# Fitting a helical minibinder to an IS5 family transposase

A surface built from β-strands poses a mixed chemical problem: a binder must cover nonpolar side chains without stranding the charges and backbone groups among them. Here that surface belongs to an IS5 family transposase from Enterobacteriaceae, possibly a single domain of it, and the binder is a 67-residue helical miniprotein. All structures and outcomes below come from computation, and none has been measured.

Target sequence: KSVNVSFKTSTRGEIAHLVIDSTGLKVFGEGERKVRKHGKERRRIWRKLHLAVDSNTHEVVCADLSLNNVTDSEAFPGLIRQTHRKIRAAAADGACDTRLCHDELRRKKISALIPPRKGAGYWPGEYADRNRAVANQRL

Starting binder sequence: DYIEKTLKELKKKYGFSENIFSFLKRYSKEVLKFDKNLSKKEISEAIKNLVIQILSIIKEMFGIINQ

Co-folded model of the target and the binder:
């Protein structure tokens, strides 16, 4: 079950650039807790943390704590919605080069700064900007 | 509480903002409630690891965008 939370920030207006990224949380490093579990689970990653950060203020705007099986692209739309502020552009890595992410950004008129995945194909429909990026990437 | 006390000490050490402190306070509580048998030492270690990971990720995100 995911937890999606917004945080108080120093600004209240439009966010020029929102950066979204995800990481597996390691509650404990290599050490005592892992050894006590006697190899049943080699890692202490219980959840994945998805962050939305205002790149100009370096402030966390919102975050989502999810199960490890929630993909970056699956958590992305919720972070956009939970921001509750206008966003000019949103950046993420190629894990978010999905219709789901691009649809959310297009619906909210946010510029997508998401590199196409290696080997990306064109998408029929309203993805001209994304498909242009695919064409440019092939050059 | 003990989580907040630990985070205040780490805030002095690493110098992070009130925004980051609030974020860490919230998510330390959420992460730690899934393991209710933690000792004070294990809680302190877990919080330190969360702080280090989160500060590192934010720094990477800032470095990428500021180019």
């Amino acid at each position: 079950k995911s937890v999606n939370v917004s945080f108080k920030t120093s600004t209240r207006g439009e966010i020029a650039h929102l950066v979204i990224d995800s990481t597996g949380l390691k509650v404990f490093g290599e050490g005592e807790r892992k050894v006590r579990k006697h190899g049943k689970e080699r890692r202490r990653i219980w959840r994945k943390l998805h962050l939305a950060v205002d790149s100009n203020t370096h402030e966390v705007v919102c975050a989502d704590l999810s199960l490890n099986n929630v993909t970056d692209s699956e958590a992305f739309p919720g972070l956009i919605r939970q921001t509750h502020r206008k966003i000019r552009a949103a950046a993420a890595d190629g894990a978010c080069d999905t219709r789901l992410c691009h649809d959310e950004l297009r619906r909210k008129k946010i510029s997508a700064l998401i590199p196409p995945r290696k080997g990306a194909g064109y998408w029929p429909g309203e993805y001209a900007d994304r498909n242009r990026a695919v064409a440019n990437q092939r050059l | 509480d003990y989580i907040e006390k630990t985070l205040k000490e780490l805030k002095k050490k690493y110098g992070f903002s009130e925004n980051i402190f609030s974020f860490l306070k919230r998510y330390s509580k959420e992460v730690l409630k899934f393991d209710k048998n933690l000792s004070k030492k294990e809680i302190s270690e877990a919080i330190k690891n969360l702080v280090i990971q989160i500060l590192s990720i934010i720094k990477e995100m800032f470095g990428i965008i500021n180019q």

Each mutant is made from, and compared with, the working design, meaning the best one so far. Residues belong to the binder unless marked as the target's.

## 1. V31F

Problem: Does V31F make this a weaker binder?

Solution: No, predicted binding is about the same. On helix 2, V31 touches target V27 and L65. Phenylalanine keeps target V27 but trades target L65 for L25 and K26, apparently an even exchange. Valine stays.

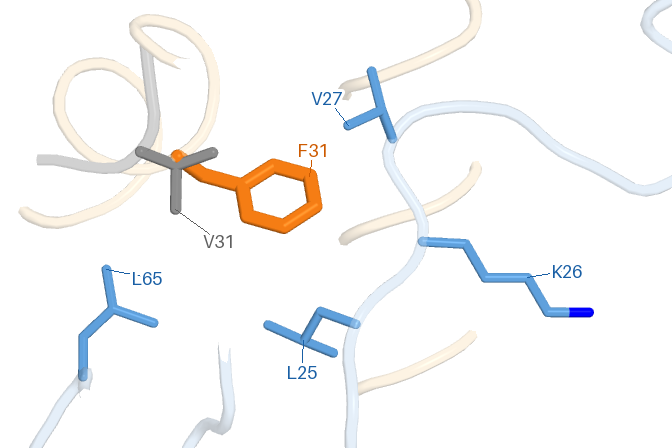
V31F beside target L25, K26, V27 and L65, with the old side chain gray, the new one orange and target residues blue. Only one of the repeated predictions is pictured each time, with dashes for its possible hydrogen bonds; only those that persist from model to model count as bonds in the text.

## 2. M61V

Problem: Is M61V good or bad for binding?

Solution: Bad, by prediction. M61 extends from helix 3 to target V19, D21 and V53. The mutant cannot be placed reliably on the target, perhaps because short, branched valine lacks methionine's flexible reach. Methionine stays.

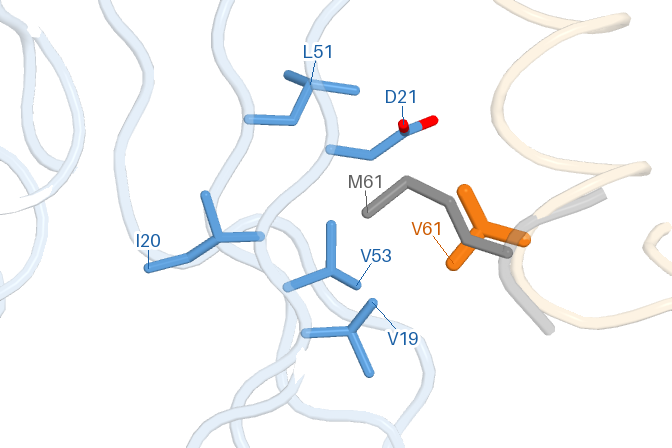
M61V with target V19, D21, L51 and V53.

## 3. N19Y

Problem: Would N19Y be worth keeping?

Solution: No, predicted binding falls sharply. N19, on helix 2, hydrogen-bonds to the backbone of target K8 and V60 and rests against target E59. With tyrosine, no dependable binding arrangement emerges. A bulky ring probably cannot reproduce the small amide's bridge between backbone groups.

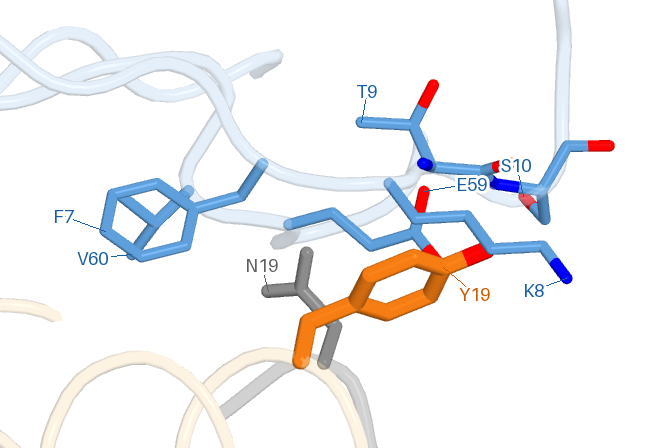
N19Y laid onto the earlier design's pose, near target K8, E59 and V60.

## 4. F23V

Problem: How would F23V change engagement with the target?

Solution: It greatly strengthens predicted engagement. F23, on helix 2, contacts target F7, L49, L51, V60 and A63. Valine keeps only target F7 and V60, while binder I57 gains target S22 and L51. The ring may have propped the surfaces apart, so that a smaller side chain seats the helices better. F23V enters the working design.

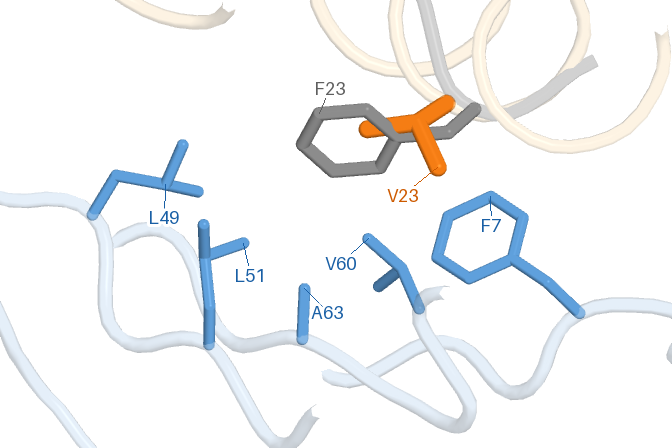
F23V among target F7, L49, L51, V60 and A63.

## 5. I57K

Problem: Does I57K damage binding?

Solution: It does not; predicted binding improves. On helix 3, I57 lies against target S22, T23 and L51. Lysine still touches target T23, forms a salt bridge with target D21 and hydrogen-bonds to the backbone of target S22. An amine likely suits this polar patch better than bare hydrocarbon. Binder N49 also gains a hydrogen bond to the backbone of target V27. I57K is carried forward.

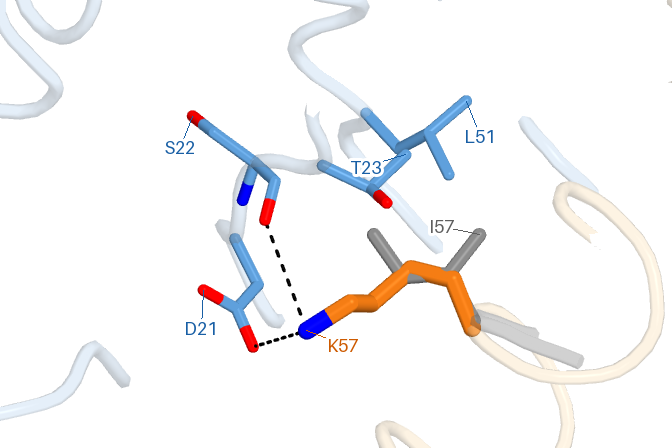
I57K beside target D21, S22, T23 and L51.

## 6. N49E and N66P

Problem: Do N49E and N66P together rate as positive, negative or null for affinity?

Solution: Positive, the prediction suggests. On helix 3, N49E trades that backbone hydrogen bond for a salt bridge with target R44. In the tail, P66 meets target H58, where asparagine had no lasting partner. Binder N37, L38 and E42 also pick up target R42. Charge pairing plausibly helps, but neither replacement can be credited separately. Both join the working design.

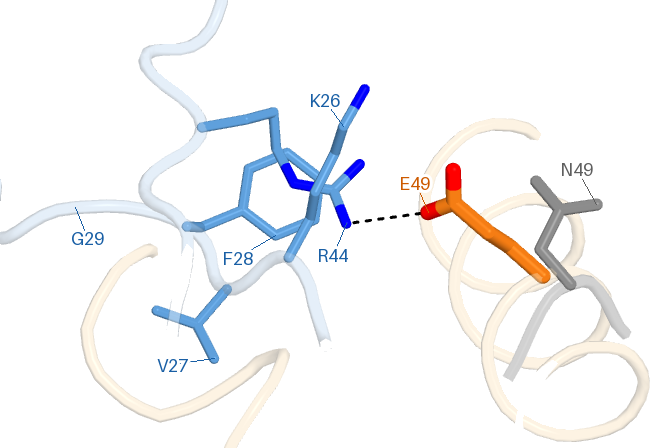
N49E with target V27, F28 and R44.

## 7. Y27F

Problem: Does Y27F weaken the binder?

Solution: Yes, modelled binding is weaker. This helix 2 ring keeps target F7, L49, A63 and L65 and adds target V5, so local packing does not explain the decline. Farther away, binder N37 and L38 lose target R42, hinting that removing the hydroxyl shifts the binder. Tyrosine stays.

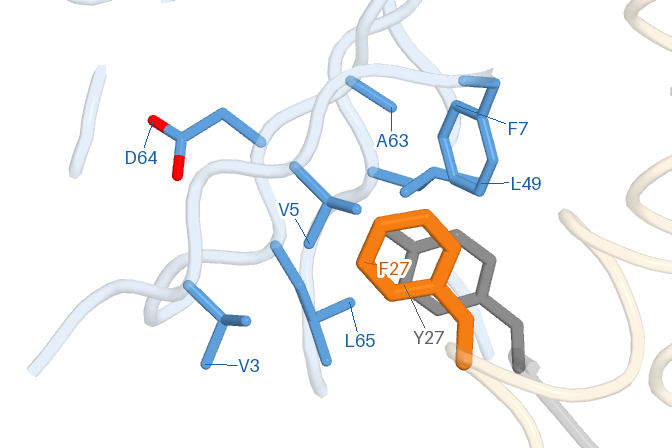
Y27F among target V5, F7, L49, A63 and L65.

## 8. V31Y and P66S

Problem: Good or bad for binding: V31Y with P66S?

Solution: Bad, as computed. Like V31, Y31 touches target F28 and hydrogen-bonds to its backbone, but it exchanges target V27 for W46. S66 gives up proline's contact with target H58. Either change could be responsible, and neither is kept.

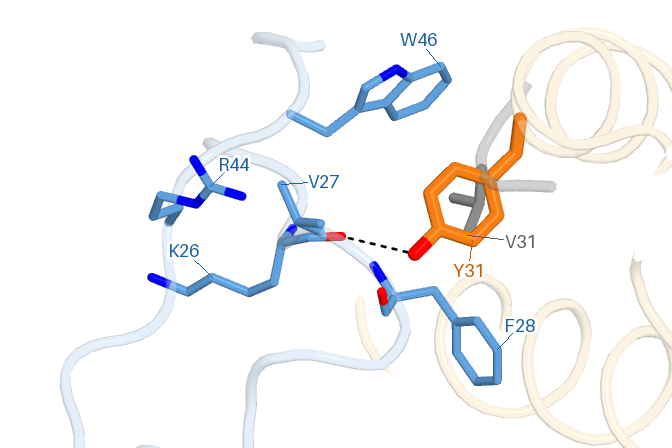
V31Y near target V27, F28 and W46.

## 9. E42Y

Problem: If E42Y were adopted, would it earn its place?

Solution: No, expected binding declines steeply. E42, on helix 3, forms a salt bridge with target R42, whereas neutral tyrosine lies against target E30 and R33. Binder D35 and N37 also lose their bonds to target R42, suggesting that the glutamate holds this arginine within a wider polar network.

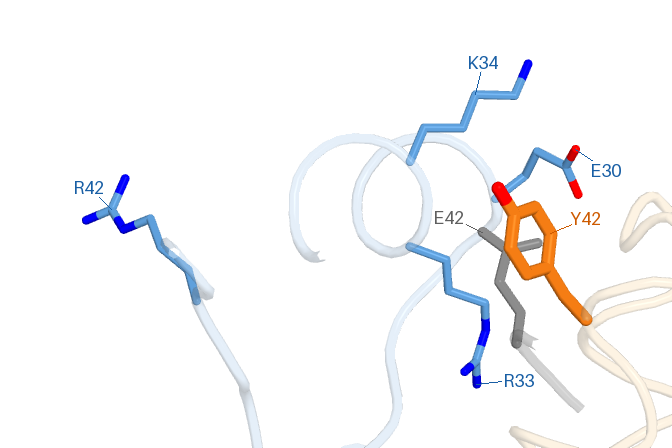
E42Y with target E30, R33 and R42.

## 10. Y27L

Problem: What would Y27L do to engagement with the target?

Solution: It weakens modelled engagement. Tyrosine spans target F7, L49, A63 and L65, while leucine reaches only target L49. Contacts from binder N37, L38 and E49 to target R42 and R44 also disappear. Hydrophobic character alone seems insufficient here, and Y27 remains.

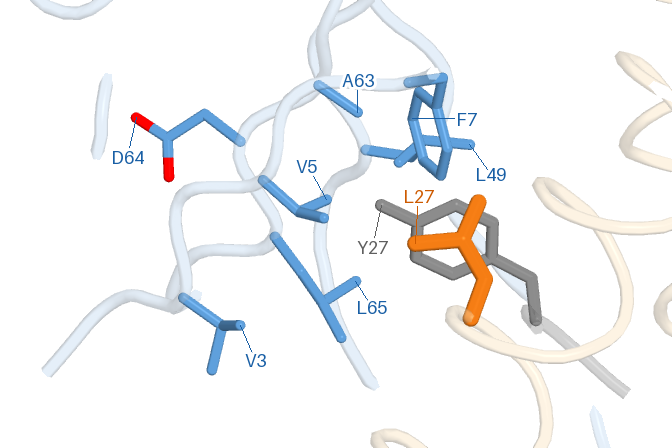
Y27L among target F7, L49, A63 and L65.

## 11. F62E

Problem: Does F62E harm binding?

Solution: It does not; predicted binding holds steady. Near the end of helix 3, F62 touches target V53 and H58. Glutamate loses the valine but adds a hydrogen bond to the histidine, which may compensate, along with new contacts from binder V31 and I64. The working design keeps F62.

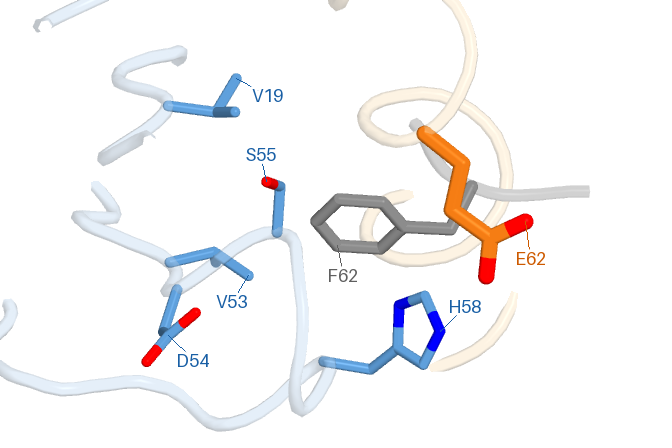
F62E beside target V53 and H58.

## 12. N19Y and Q53L

Problem: Is N19Y with Q53L positive, negative or null for affinity?

Solution: Strongly negative, by prediction. The pair removes the amide that bonds to the backbone of target K8 and V60, and another on helix 3 that bonds to target T23. The mutant's placement is uncertain. N19Y alone already causes a large drop, so the effect of Q53L is unknown. Neither is kept.

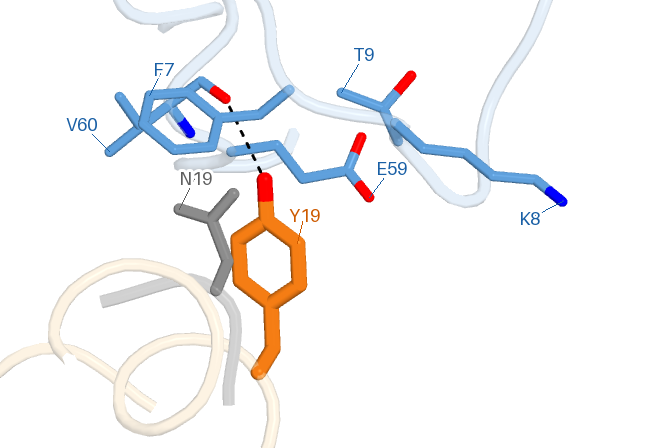
N19Y near target K8, E59 and V60.

## 13. E30F and F62Q

Problem: Do E30F and F62Q make a weaker binder?

Solution: No, computed binding is essentially unchanged. On helix 2, F30 keeps glutamate's contact with target L65 and adds target V27, but binder V31 loses that same valine, perhaps cancelling the gain. Q62 leaves target V53 and hydrogen-bonds to target H58, much as E62 does. Neither is adopted.

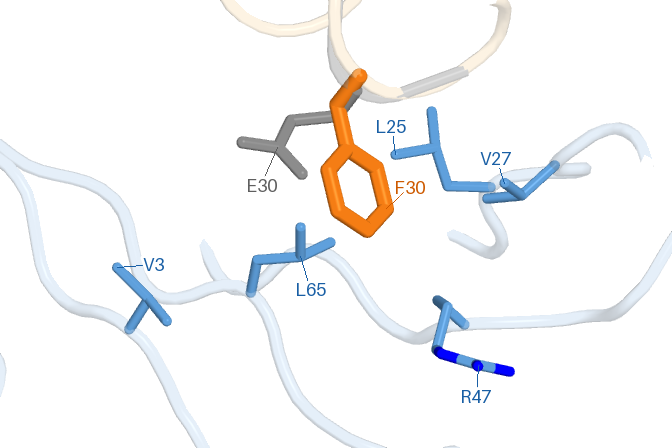
E30F with target L25, V27 and L65.

## 14. L38F and M61Y

Problem: Is L38F with M61Y good or bad for binding?

Solution: Very bad, as modelled. In the loop before helix 3, F38 retains leucine's partners, target F28 and R42. Y61 loses methionine's hold on target V19, D21 and V53 and finds no steady substitute. Together with M61V, this casts suspicion on position 61, although L38F is not tested alone. Both are dropped.

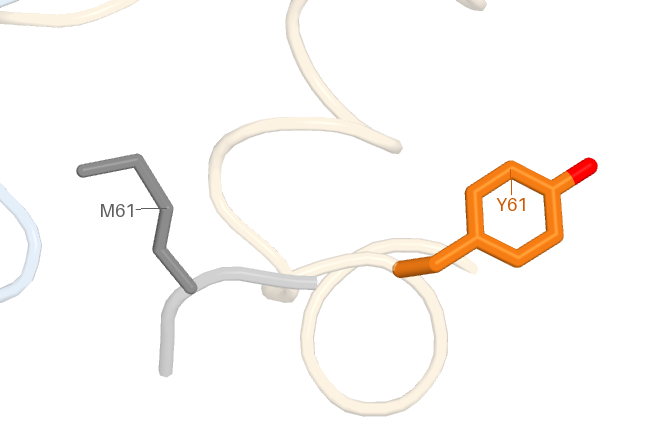
M61Y, with the old binder laid onto the new pose.

## 15. I58M

Problem: Would I58M be worth adopting?

Solution: Not especially; predicted binding barely changes. I58, on helix 3, only grazes target L51 and V60. Methionine settles against target V53 and V60, but the closer contact brings no clear benefit. Isoleucine stays.

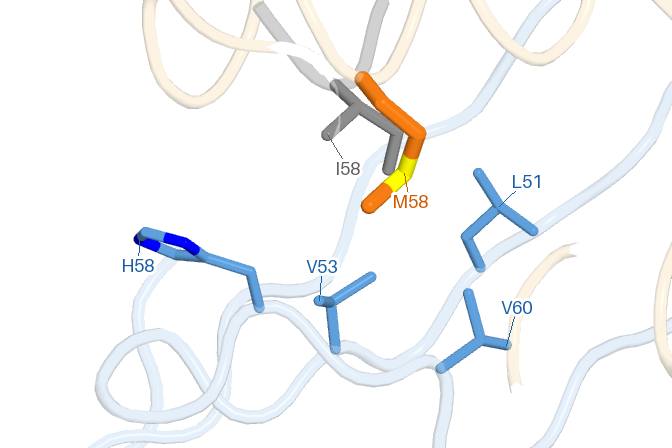
I58M near target L51, V53 and V60.

## 16. V23L and I54Y

Problem: How would V23L with I54Y change engagement?

Solution: The pair greatly weakens predicted engagement. V23 fits against target F7 and V60, and I54, on helix 3, against target L49. With both enlarged, no trustworthy complex emerges. Crowding would agree with the advantage of valine over phenylalanine at position 23, but either replacement could be the cause. Neither is kept.

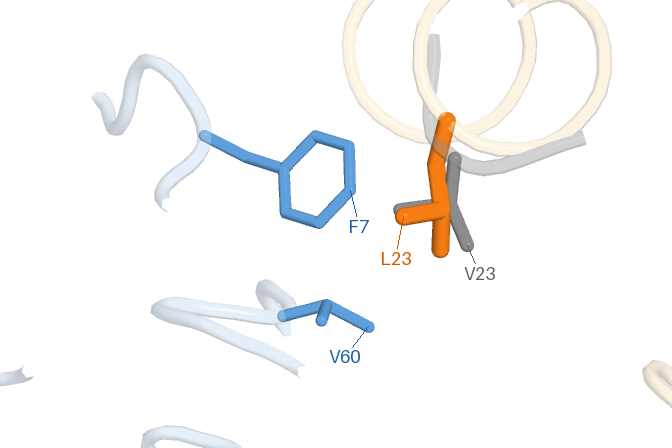
V23L laid onto the earlier design's pose, beside target F7 and V60.

## 17. R26I

Problem: Does R26I damage binding?

Solution: It does; computed binding suffers. Both side chains reach from helix 2 to target V5 and F7, so the local contacts offer no explanation. Binder N37, L38 and E42 lose contacts with target R42, which suggests an indirect effect on seating. Arginine stays.

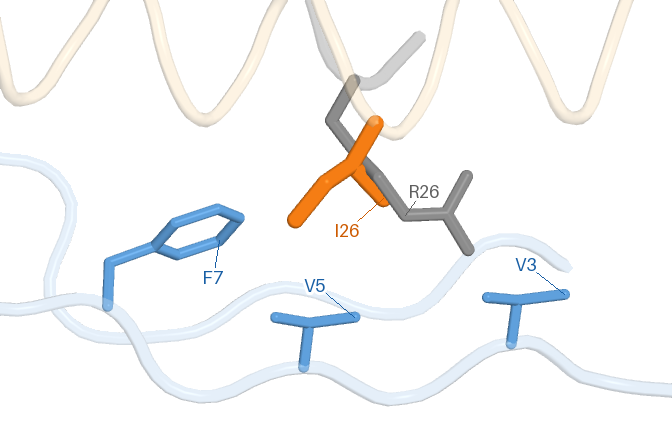
R26I with target V3, V5 and F7.

## 18. L32I and N37F

Problem: Do L32I and N37F rate as positive, negative or null for affinity?

Solution: Negative, the prediction suggests. On helix 2, I32 loses leucine's contact with target F28. In the loop, F37 leans on target R42 in place of the hydrogen bond made by the N37 backbone, and binder E42 loses its salt bridge to that arginine. Any of these losses may matter, and both replacements are dropped.

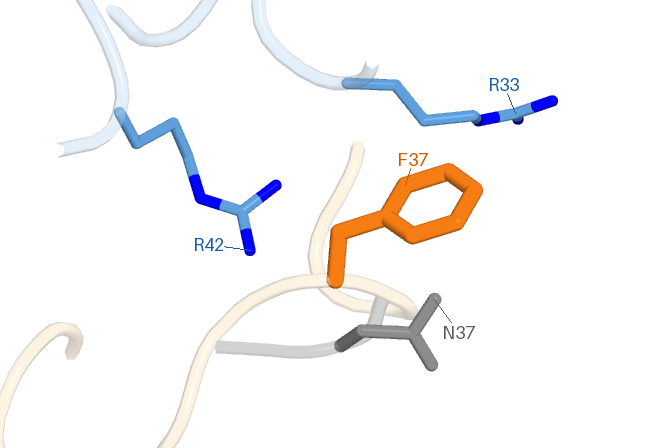
N37F beside target R33 and R42.

## 19. I54V and I58M

Problem: Do I54V and I58M weaken the binder?

Solution: No, expected binding is about the same. The shorter V54 only brushes target L49, while M58 again meets target V53 and V60. Since I58M alone is neutral, trimming position 54 appears tolerable. The working design is unchanged.

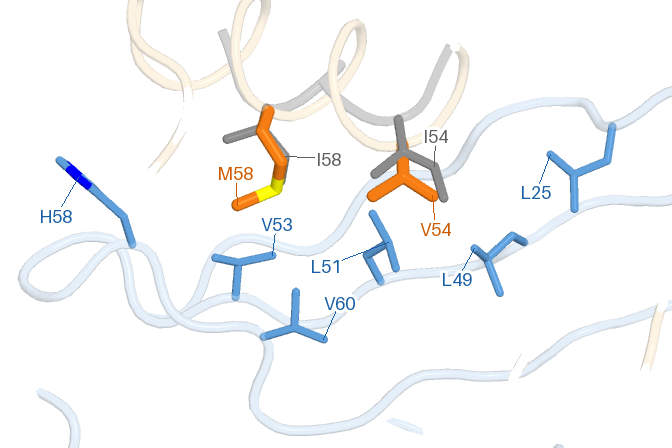
I54V and I58M with target L49, L51, V53 and V60.

## The overall best design

Mutant 6 ranks best. It carries F23V, N49E, I57K and N66P, has a confidently modelled interface, and is predicted to bind far better than the starting design.

Final binder sequence: DYIEKTLKELKKKYGFSENIFSVLKRYSKEVLKFDKNLSKKEISEAIKELVIQILSKIKEMFGIIPQ

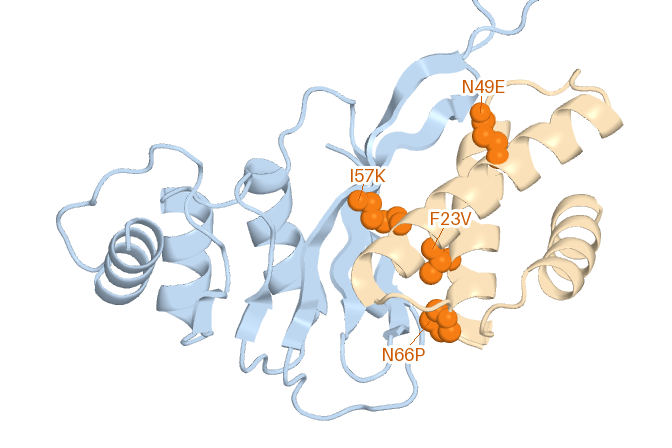
The whole final complex, with the target pale blue, the binder pale orange and side chains that differ from the start as orange spheres.

## What this target wants from a binder

On helix 2, the predictions favor a small amide, N19, to bond with the target backbone, and a compact hydrophobic residue, V23, against target F7 and V60. They prefer arginine to isoleucine at position 26, and tyrosine to phenylalanine or leucine at position 27.

On helix 3, they favor complementary charges: K57 for target D21 and E42 for target R42. E49 opposite target R44 and the tail's P66 against target H58 are supported as a pair. Flexible M61 suits the patch around target V19 and V53. Positions 58 and 62 are more forgiving, accepting methionine and polar side chains respectively without predicted gain.

The predictions disfavor tyrosine at positions 19 and 42, phenylalanine at 23 and valine at 61, as well as enlarging 23 and 54, or 38 and 61, together. They also argue for preserving the contacts around target R42, which several lower-ranked mutants lose even when the replacement lies elsewhere in the binder.